The target was the GrdX family protein from Zhenpiania hominis.

Target sequence: MCYMIITNNPEVERYVKRKKKQFIVSKRNGTVKEVVMETRRLLMEGWSLVCDPLGGRKERANPYLTVVVGRNGTLESITCDVLRVEQLLDIYYRNRSYLEGLSERQRMDYSAIDCSLTCGALDKL

Starting minibinder sequence: DKEFKEFLKDLAELIVKILKKFKNDPQYPKSLKQFVKLFLYLLKESGDEKASKITEDDLIEFFESKVNQ

The predicted pose of the binder on its target:
């Protein structure tokens, strides 16, 4: 199974390159927006989500986002994937002022949370 | 907002490409409706006064027109 990880989180990039070398990492510089833009591009090329990037019940904004994609999507799964990705972008825009005001310590905490969730998700693949 | 509208334009192009690829899929009518509902929600969130006049039927017509080109 071929997987790709799209993230703006340097801790995820470091973790995957060190501990999960079988995965390809596409590191994006910038915000959640840059991660969503690349994910949309991959969905157009036939990739599909293999993990829930919201972790099932996250509605809180995070300045970091990690998306894991694989191949072999059906129309039903790709439809759900597009809906999910756009929900992530909506959450980002509705919380942009809050996210832009985070301290460096808060950003480090959010980075660690995103990385921990990503590690758990990758262990199940 | 100009940046958000660019993202909506890119989303519309994505939806059209997916629907074209799967136009003979049995799930096509359901997926079309789901995409239309998403797109309409996002249009209304943009705060554009013109978006308040757009209906689901308008978007269905728009997407089907693009798919059949």
């Amino acid at each position: 199974m071929c997987y790709m990880i799209i993230t703006n989180n340097p801790e995820v990039e470091r973790y995957v390159k060190r501990k999960k070398k079988q995965f390809i990492v596409s590191k994006r510089n910038g915000t959640v927006k840059e991660v969503v833009m690349e994910t949309r591009r991959l969905l157009m090329e036939g990739w599909s989500l293999v993990c829930d990037p919201l972790g099932g019940r996250k509605e809180r904004a995070n300045p970091y986002l990690t998306v894991v994609v694989g191949r072999n999507g059906t129309l039903e799964s790709i439809t759900c994937d597009v809906l999910r990705v756009e929900q992530l972008l909506d959450i980002y825009y509705r919380n942009r002022s809050y996210l832009e005001g985070l301290s460096e310590r808060q950003r480090m905490d959010y980075s660690a949370i995103d990385c921990s969730l990503t590690c758990g998700a990758l262990d199940k693949l | 907002d100009k940046e958000f509208k660019e993202f909506l334009k890119d989303l519309a192009e994505l939806i059209v490409k997916i629907l074209k690829k799967f136009k003979n899929d049995p799930q096509y009518p359901k997926s079309l409706k789901q995409f239309v509902k998403l797109f309409l929600y996002l249009l209304k969130e943009s705060g554009d006064e013109k978006a308040s006049k757009i209906t689901e039927d308008d978007l269905i017509e728009f997407f089907e027109s693009k798919v059949n080109q």

All structures and changes in binding described here were predicted by computation, and none was measured in the laboratory.

## Trial 1: positions 28 and 35

Y28->F and F35->Y were made in the binder's second helix, where Y28 grazed target L75 and F35 packed against target T79 and V82. Given these substitutions, the binder was predicted to bind about as well as before, and the starting design remained the running best. F28 still only grazed L75, while Y35 kept the packing and added a hydrogen bond to T79. Such a bond may do little more than replace one to water.

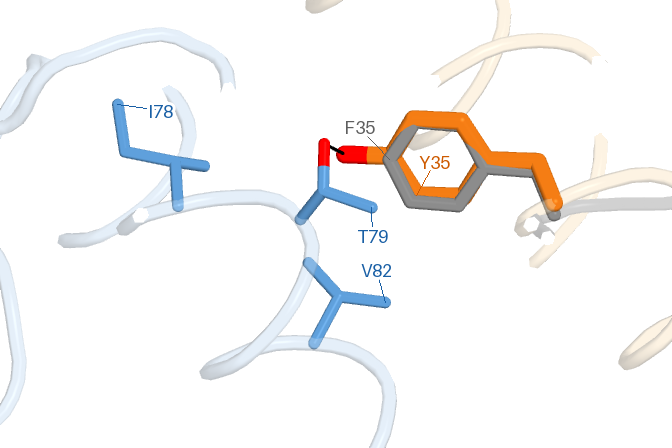
F35->Y is shown with target I78, T79 and V82, with the old side chain gray, the new one orange and target residues blue, as in all close-ups. Only one of the repeated predictions is pictured each time, with dashes for its possible hydrogen bonds; the discussion ignores those that don't recur across predictions.

## Trial 2: positions 18 and 27

I18->Y replaced a first-helix residue resting on target I78, and Q27->L a second-helix residue that brushed target L75. The pair made for a worse predicted binder and was dropped. The variant could not be placed reliably on the target. Tyrosine may have fitted poorly beside I78, though its effect could not be separated from the leucine's.

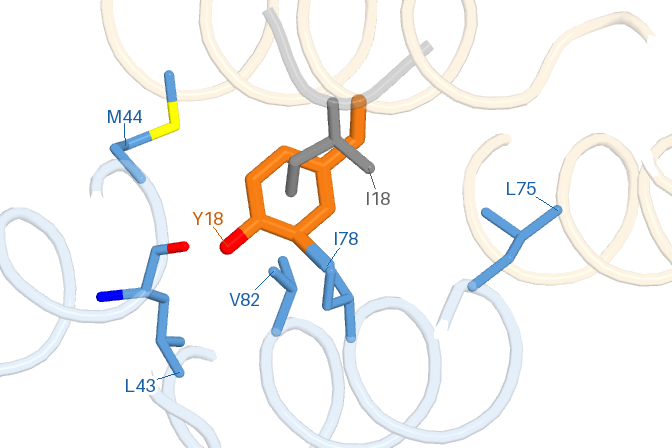
I18->Y is shown with target L43, M44, L75, I78 and V82.

## Trial 3: position 14

L14->S changed a first-helix leucine that lay against target R40, M44 and V82. Predicted affinity was reduced, so the leucine stayed. No dependable binding arrangement emerged, probably because a small, polar serine could not cover this largely nonpolar patch.

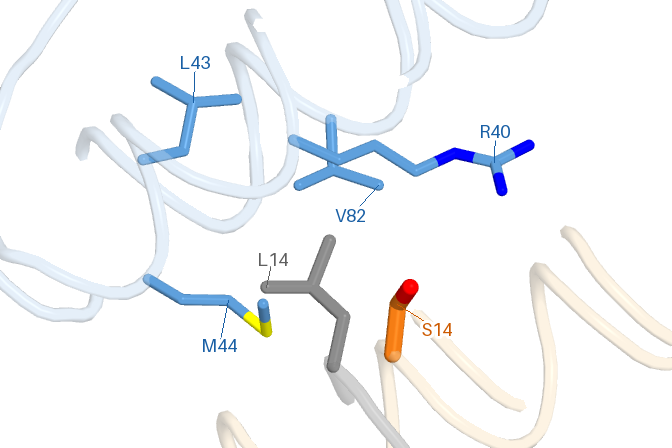
L14->S is shown with target R40, L43, M44 and V82.

## Trial 4: positions 17 and 22

K17->S and F22->Y both fell in the binder's first helix. K17 had packed against target M44, and F22 against target L75 and I78. With these substitutions the binder was expected to bind better, and it became the running best.

S17 only skimmed M44, and Y22 kept the same partners as the phenylalanine. Elsewhere, binder F7 lost its contact with target M37, and binder Y41 its hydrogen bond to target D90. These contacts did not explain the gain, and neither substitution could be credited alone.

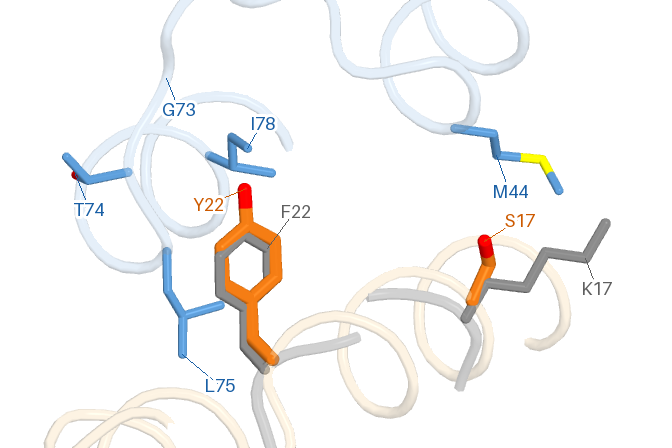
F22->Y and K17->S are shown with target M44, G73, T74, L75 and I78.

## Trial 5: position 11

L11->M altered a first-helix residue that packed against target E86. It made for a far worse binder in the prediction and was set aside. Methionine still touched E86, so no lost contact accounted for the drop. Leucine's compact, branched shape may have fitted better than a longer, more flexible chain.

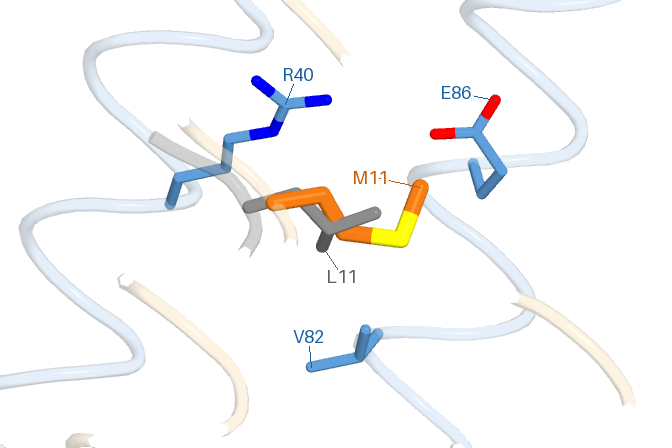
L11->M is shown with target R40, V82 and E86.

## Trial 6: position 31

S31->N replaced a second-helix serine that nestled against target L75 and T79 and hydrogen-bonded to T79. Computed affinity fell sharply, and the serine was retained. The variant's position on the target was uncertain. Asparagine can also form hydrogen bonds, but it was probably too large for so close an approach between helices.

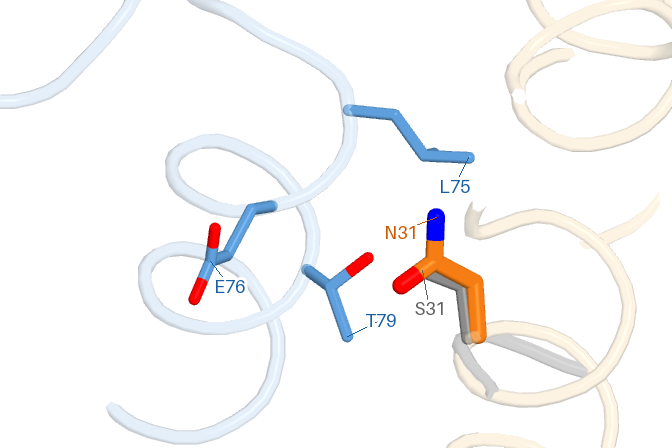
S31->N is shown with target L75, E76 and T79, with the variant overlaid on the earlier design's pose.

## Trial 7: positions 28 and 31

Y28->N and S31->Q changed the binder tyrosine that grazed target L75 and the serine bonded to target T79. Given both, the binder was predicted to bind much more weakly, and neither was kept. Again no reliable complex was found. Glutamine is longer still than asparagine, which fitted the idea of limited room at position 31, although losing the tyrosine may also have contributed.

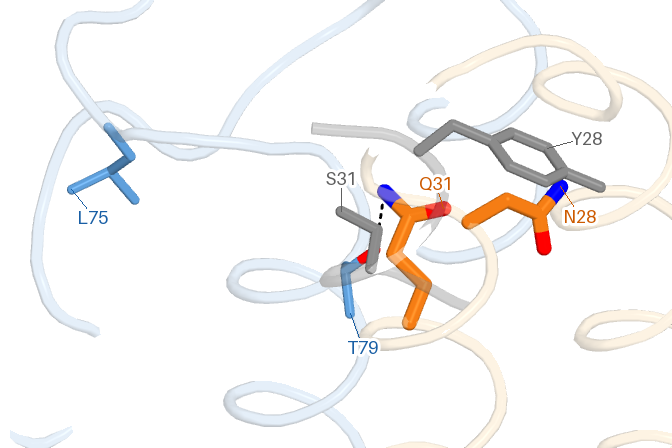
S31->Q and Y28->N are shown with target L75 and T79.

## Trial 8: position 21

K21->R exchanged one positive side chain for another in the first helix, where the lysine lightly touched target G46. This made for an essentially unchanged predicted binder, and the running best stood. Arginine formed a hydrogen bond to the backbone of target M44, but a bond at the edge of the interface, in competition with water, may have been worth little.

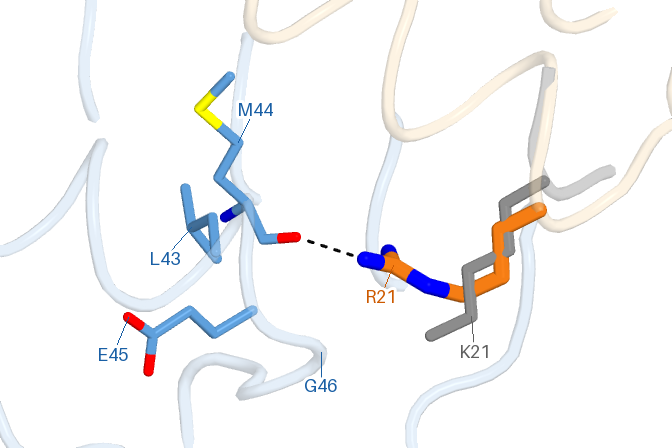
K21->R is shown with target L43, M44, E45 and G46.

## Trial 9: positions 7, 25 and 45

F7->K, D25->H and E45->I were tried together. In the running best, first-helix F7 packed against target R40 and L89, loop residue D25 rested on target L75, and the binder's second-helix E45 formed a salt bridge with target R94. Modelled affinity was reduced, and the set was discarded.

K7 kept L89 but left R40, H25 stayed on L75, and I45 made no lasting contact. The missing salt bridge or the lost aromatic packing could each have been responsible.

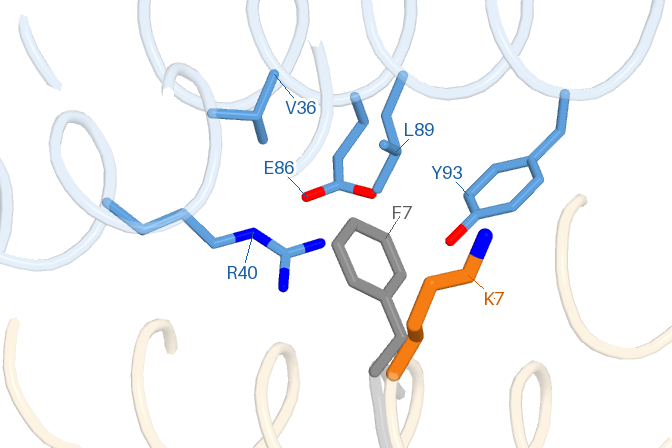
F7->K is shown with target V36, R40, E86, L89 and Y93.

## Trial 10: positions 18, 34 and 41

I18->M, Q34->I and Y41->S spanned both binding helices. Binder I18 had leaned on target I78 and Q34 on target T79, while Y41 hydrogen-bonded to target R94. So changed, the binder was expected to bind far worse, and the running best was kept. The prediction settled on no trustworthy arrangement, leaving it unclear which substitution did the harm.

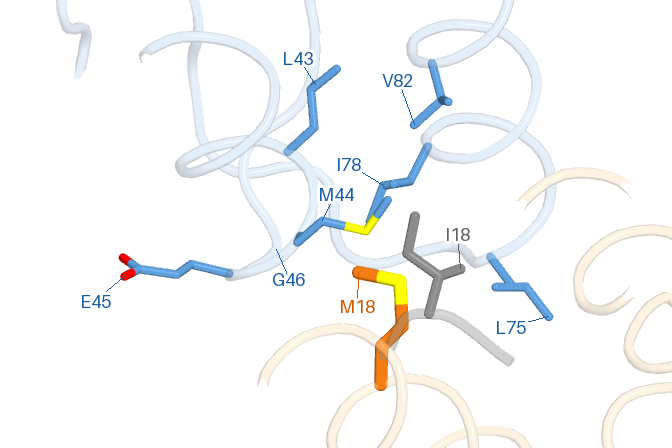
I18->M is shown with target L43, M44, E45, G46, L75, I78 and V82.

## Trial 11: position 38

L38->F enlarged a second-helix residue that packed against target L83 and E86. It made for a far better predicted binder, which became the running best.

F38 kept those partners and also reached target Q87. In the first helix, binder F7 gained packing on target D90, I18 on target M44, and K21 a hydrogen bond to the M44 backbone, while binder E3 lost a hydrogen bond to target Y93. The broad, rigid ring probably covered this surface more fully than leucine and helped seat both helices.

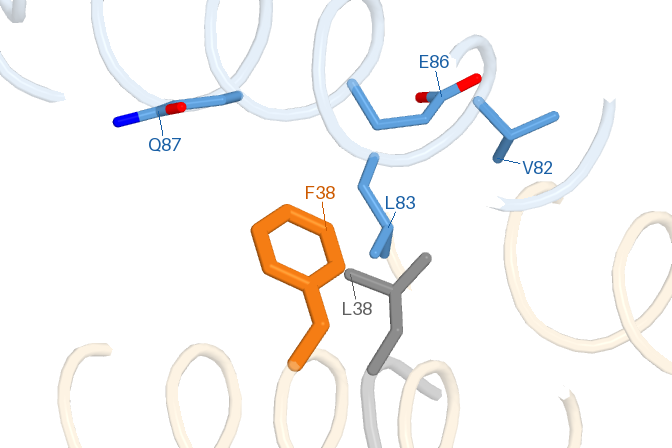
L38->F is shown with target V82, L83, E86 and Q87.

## Trial 12: position 14

L14->S was applied to the new running best, in which binder L14 still lay across target R40, M44 and V82. Predicted affinity was greatly reduced, and the substitution was rejected. Serine touched only R40, and a new salt bridge between binder K30 and target E76 did not compensate. The loss of M44 and V82 supported the inference that this position needed nonpolar bulk.

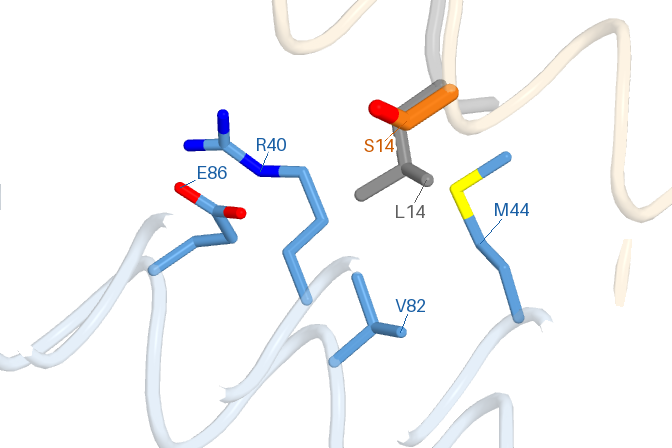
L14->S is shown with target R40, M44, V82 and E86.

## Trial 13: position 17

S17->P changed a first-helix serine in only faint contact with target M44. Given proline, the binder was predicted to bind much worse, so serine remained. No convincing docked structure resulted. Proline lacks the backbone NH needed for helical hydrogen bonding, and it probably distorted the helix carrying binder L14 and I18.

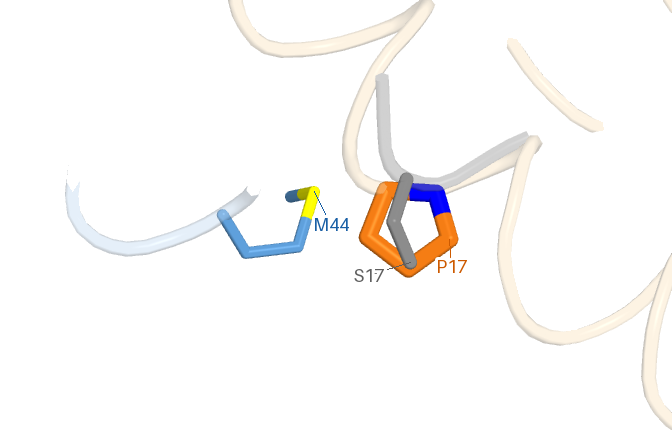
S17->P is shown with target M44, with the variant overlaid on the earlier design's pose.

## Trial 14: positions 4, 7 and 41

F4->Y, F7->R and Y41->L replaced aromatic binder residues. F4 had packed against target Y93, F7 against target L89, D90 and Y93, and Y41 had just brushed target D90 and R94. Together they made for a better binder in the prediction, and all were carried into the running best.

R7 formed salt bridges with target E86 and D90 while still packing on Y93, whereas Y4 and L41 held no consistent contact. Binder S17 settled onto target M44 and K21 bonded to the backbone of target E45, but binder F38 left target Q87 and L42 left D90. Arginine's match to the acidic patch was a plausible source of the gain, though it was not tested alone.

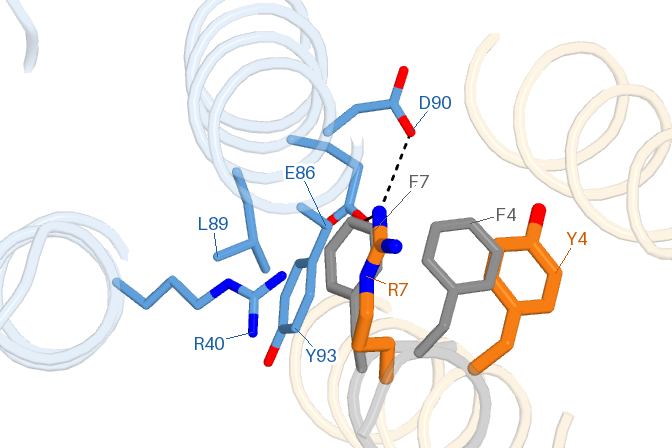
F7->R and F4->Y are shown with target R40, E86, L89, D90 and Y93.

## Trial 15: positions 3, 7 and 25

E3->R, R7->E and D25->G reversed two charges and removed a loop side chain. Binder E3 had packed on target Y93 and paired with target R96, R7 had bridged target E86 and D90 beside Y93, and D25 had touched target L75. Computed affinity was reduced, and the running best stood.

The binder shifted on the target. R3 and G25 made no persistent contact, and E7 instead paired with target K33 and hydrogen-bonded to Y93, while binder L14 slipped off target V82. Like charges facing each other near R96 and the acidic patch may have driven the move.

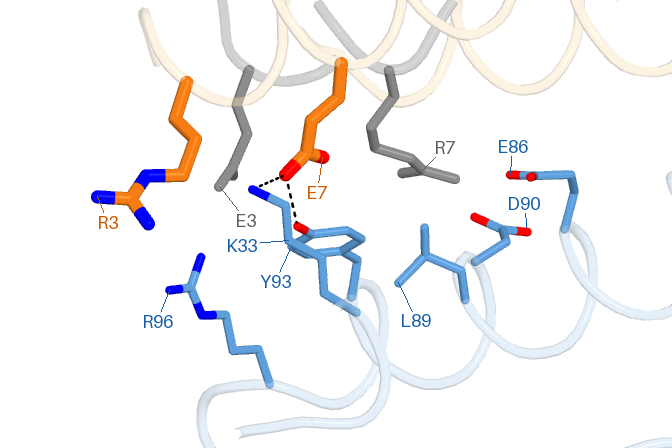
R7->E and E3->R are shown with target K33, E86, L89, D90, Y93 and R96.

## Trial 16: position 38

F38->N replaced the binder ring lying on target L83 and E86. With asparagine there, the binder was expected to bind far more weakly, and phenylalanine was retained. N38 hardly reached L83 and no longer packed on E86, and new contacts elsewhere, such as binder I15 on target V82, did not make up for it. The order of phenylalanine, then leucine, then asparagine suggested that this site rewarded nonpolar area.

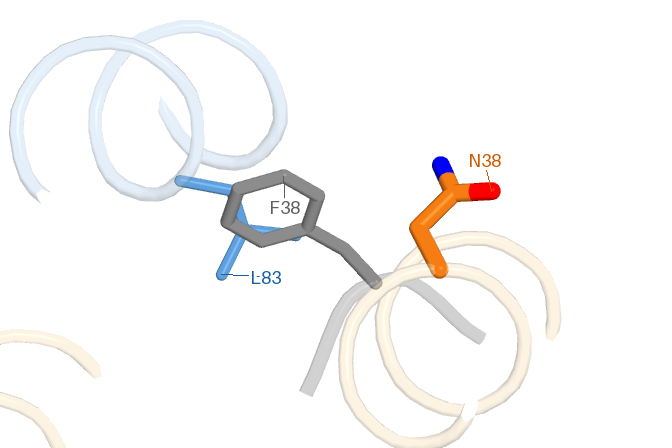
F38->N is shown with target L83, with the earlier binder overlaid on the new pose.

## Trial 17: position 11

L11->W put a large ring system where the binder's leucine packed against target E86. It made for a much worse predicted binder and was not adopted. Yet W11 touched target R40, V82, V85 and E86, and hydrogen-bonded to E86. As with methionine, the contacts did not explain the loss, and shape seemed to matter more than reach. Tryptophan may have crowded the neighboring side chains.

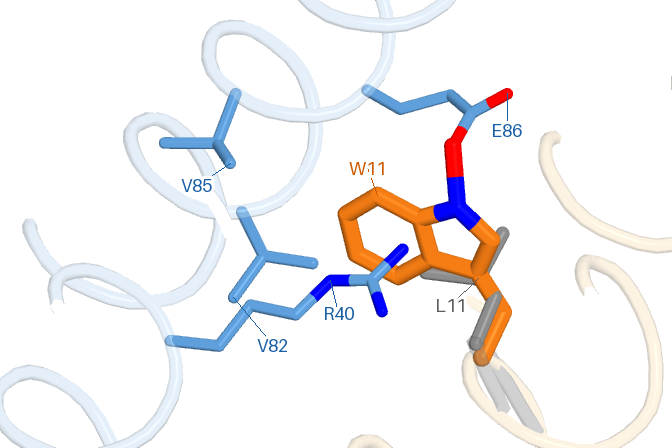
L11->W is shown with target R40, V82, V85 and E86.

## Trial 18: positions 7 and 10

R7->K and D10->I were made in the first helix, where R7 engaged target E86, D90 and Y93 and D10 skimmed target R40. Modelled affinity dropped steeply, so both were discarded.

K7 kept the salt bridge to D90 but lost E86 and Y93, and I10 still only skimmed R40. Lysine's small amino group probably could not span the acids as arginine's broad guanidinium group did. Removing a negative charge near R40 may also have been costly.

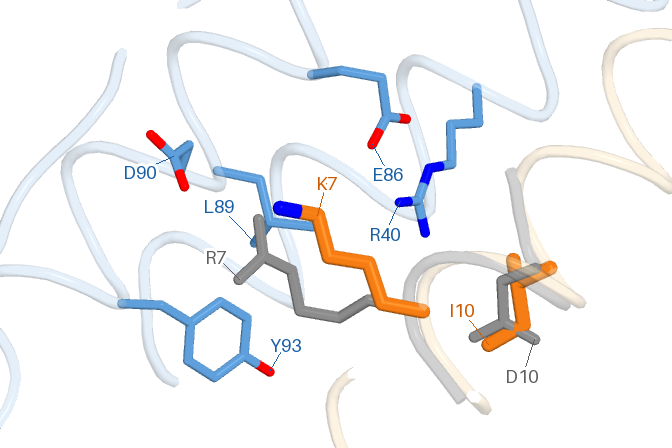
R7->K and D10->I are shown with target R40, E86, L89, D90 and Y93.

## Trial 19: positions 7, 28 and 39

R7->Y, Y28->K and F39->Y changed the binder arginine paired with target E86 and D90, the tyrosine grazing target L75, and a second-helix phenylalanine without regular target contact. Given these, the binder was predicted to bind far worse, and the running best was unchanged.

Y7 hydrogen-bonded to the side chain and backbone of E86 and packed on target L89 and Y93, while K28 and Y39 stayed clear of the target. Binder Y4 gained contacts with target D90 and Y93, but binder L14 lost target V82. Neutral hydrogen bonds may have been a poor exchange for salt bridges, although the other substitutions could have shared the blame.

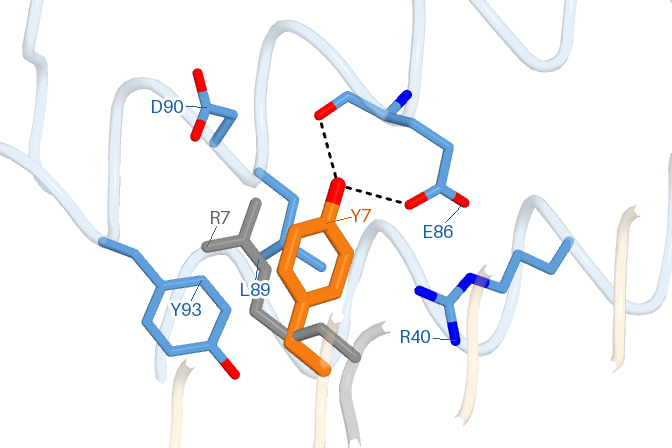
R7->Y is shown with target R40, E86, L89, D90 and Y93.

## The resulting design

The overall best design came from trial 14 and carried F4->Y, F7->R, K17->S, F22->Y, L38->F and Y41->L. Its interface was modelled with confidence, and it was predicted to bind far better than the starting design.

Final sequence: DKEYKERLKDLAELIVSILKKYKNDPQYPKSLKQFVKFFLLLLKESGDEKASKITEDDLIEFFESKVNQ

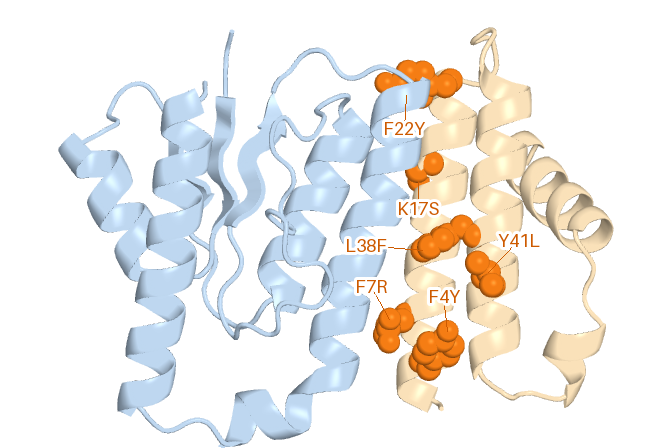
The whole final complex is shown with the target pale blue, the binder pale orange and the side chains that differ from the start as orange spheres.

For this target, the predictions favored two binder helices with well-fitted nonpolar side chains at the center of the interface. The clearest preferences were phenylalanine at binder position 38, against target L83 and E86; leucine at 14, across target R40, M44 and V82; and leucine at 11, beside E86. Binder I18, Y22 and F35 extended this packing over target L75, I78, T79 and V82, while position 31 favored a small serine bonded to T79. At the other end, the best design matched charges, with binder R7 against target E86 and D90 and binder E3 against target R96, although those positions were changed only alongside others.

The predictions disfavored small polar residues at binder positions 14 and 38, methionine or tryptophan at 11, larger amides at 31, and proline within the first helix. Extra hydrogen bonds at 21 and 35 brought no evident benefit. Side chains that matched the local shape and charge tended to fare better than those that merely touched more of the target.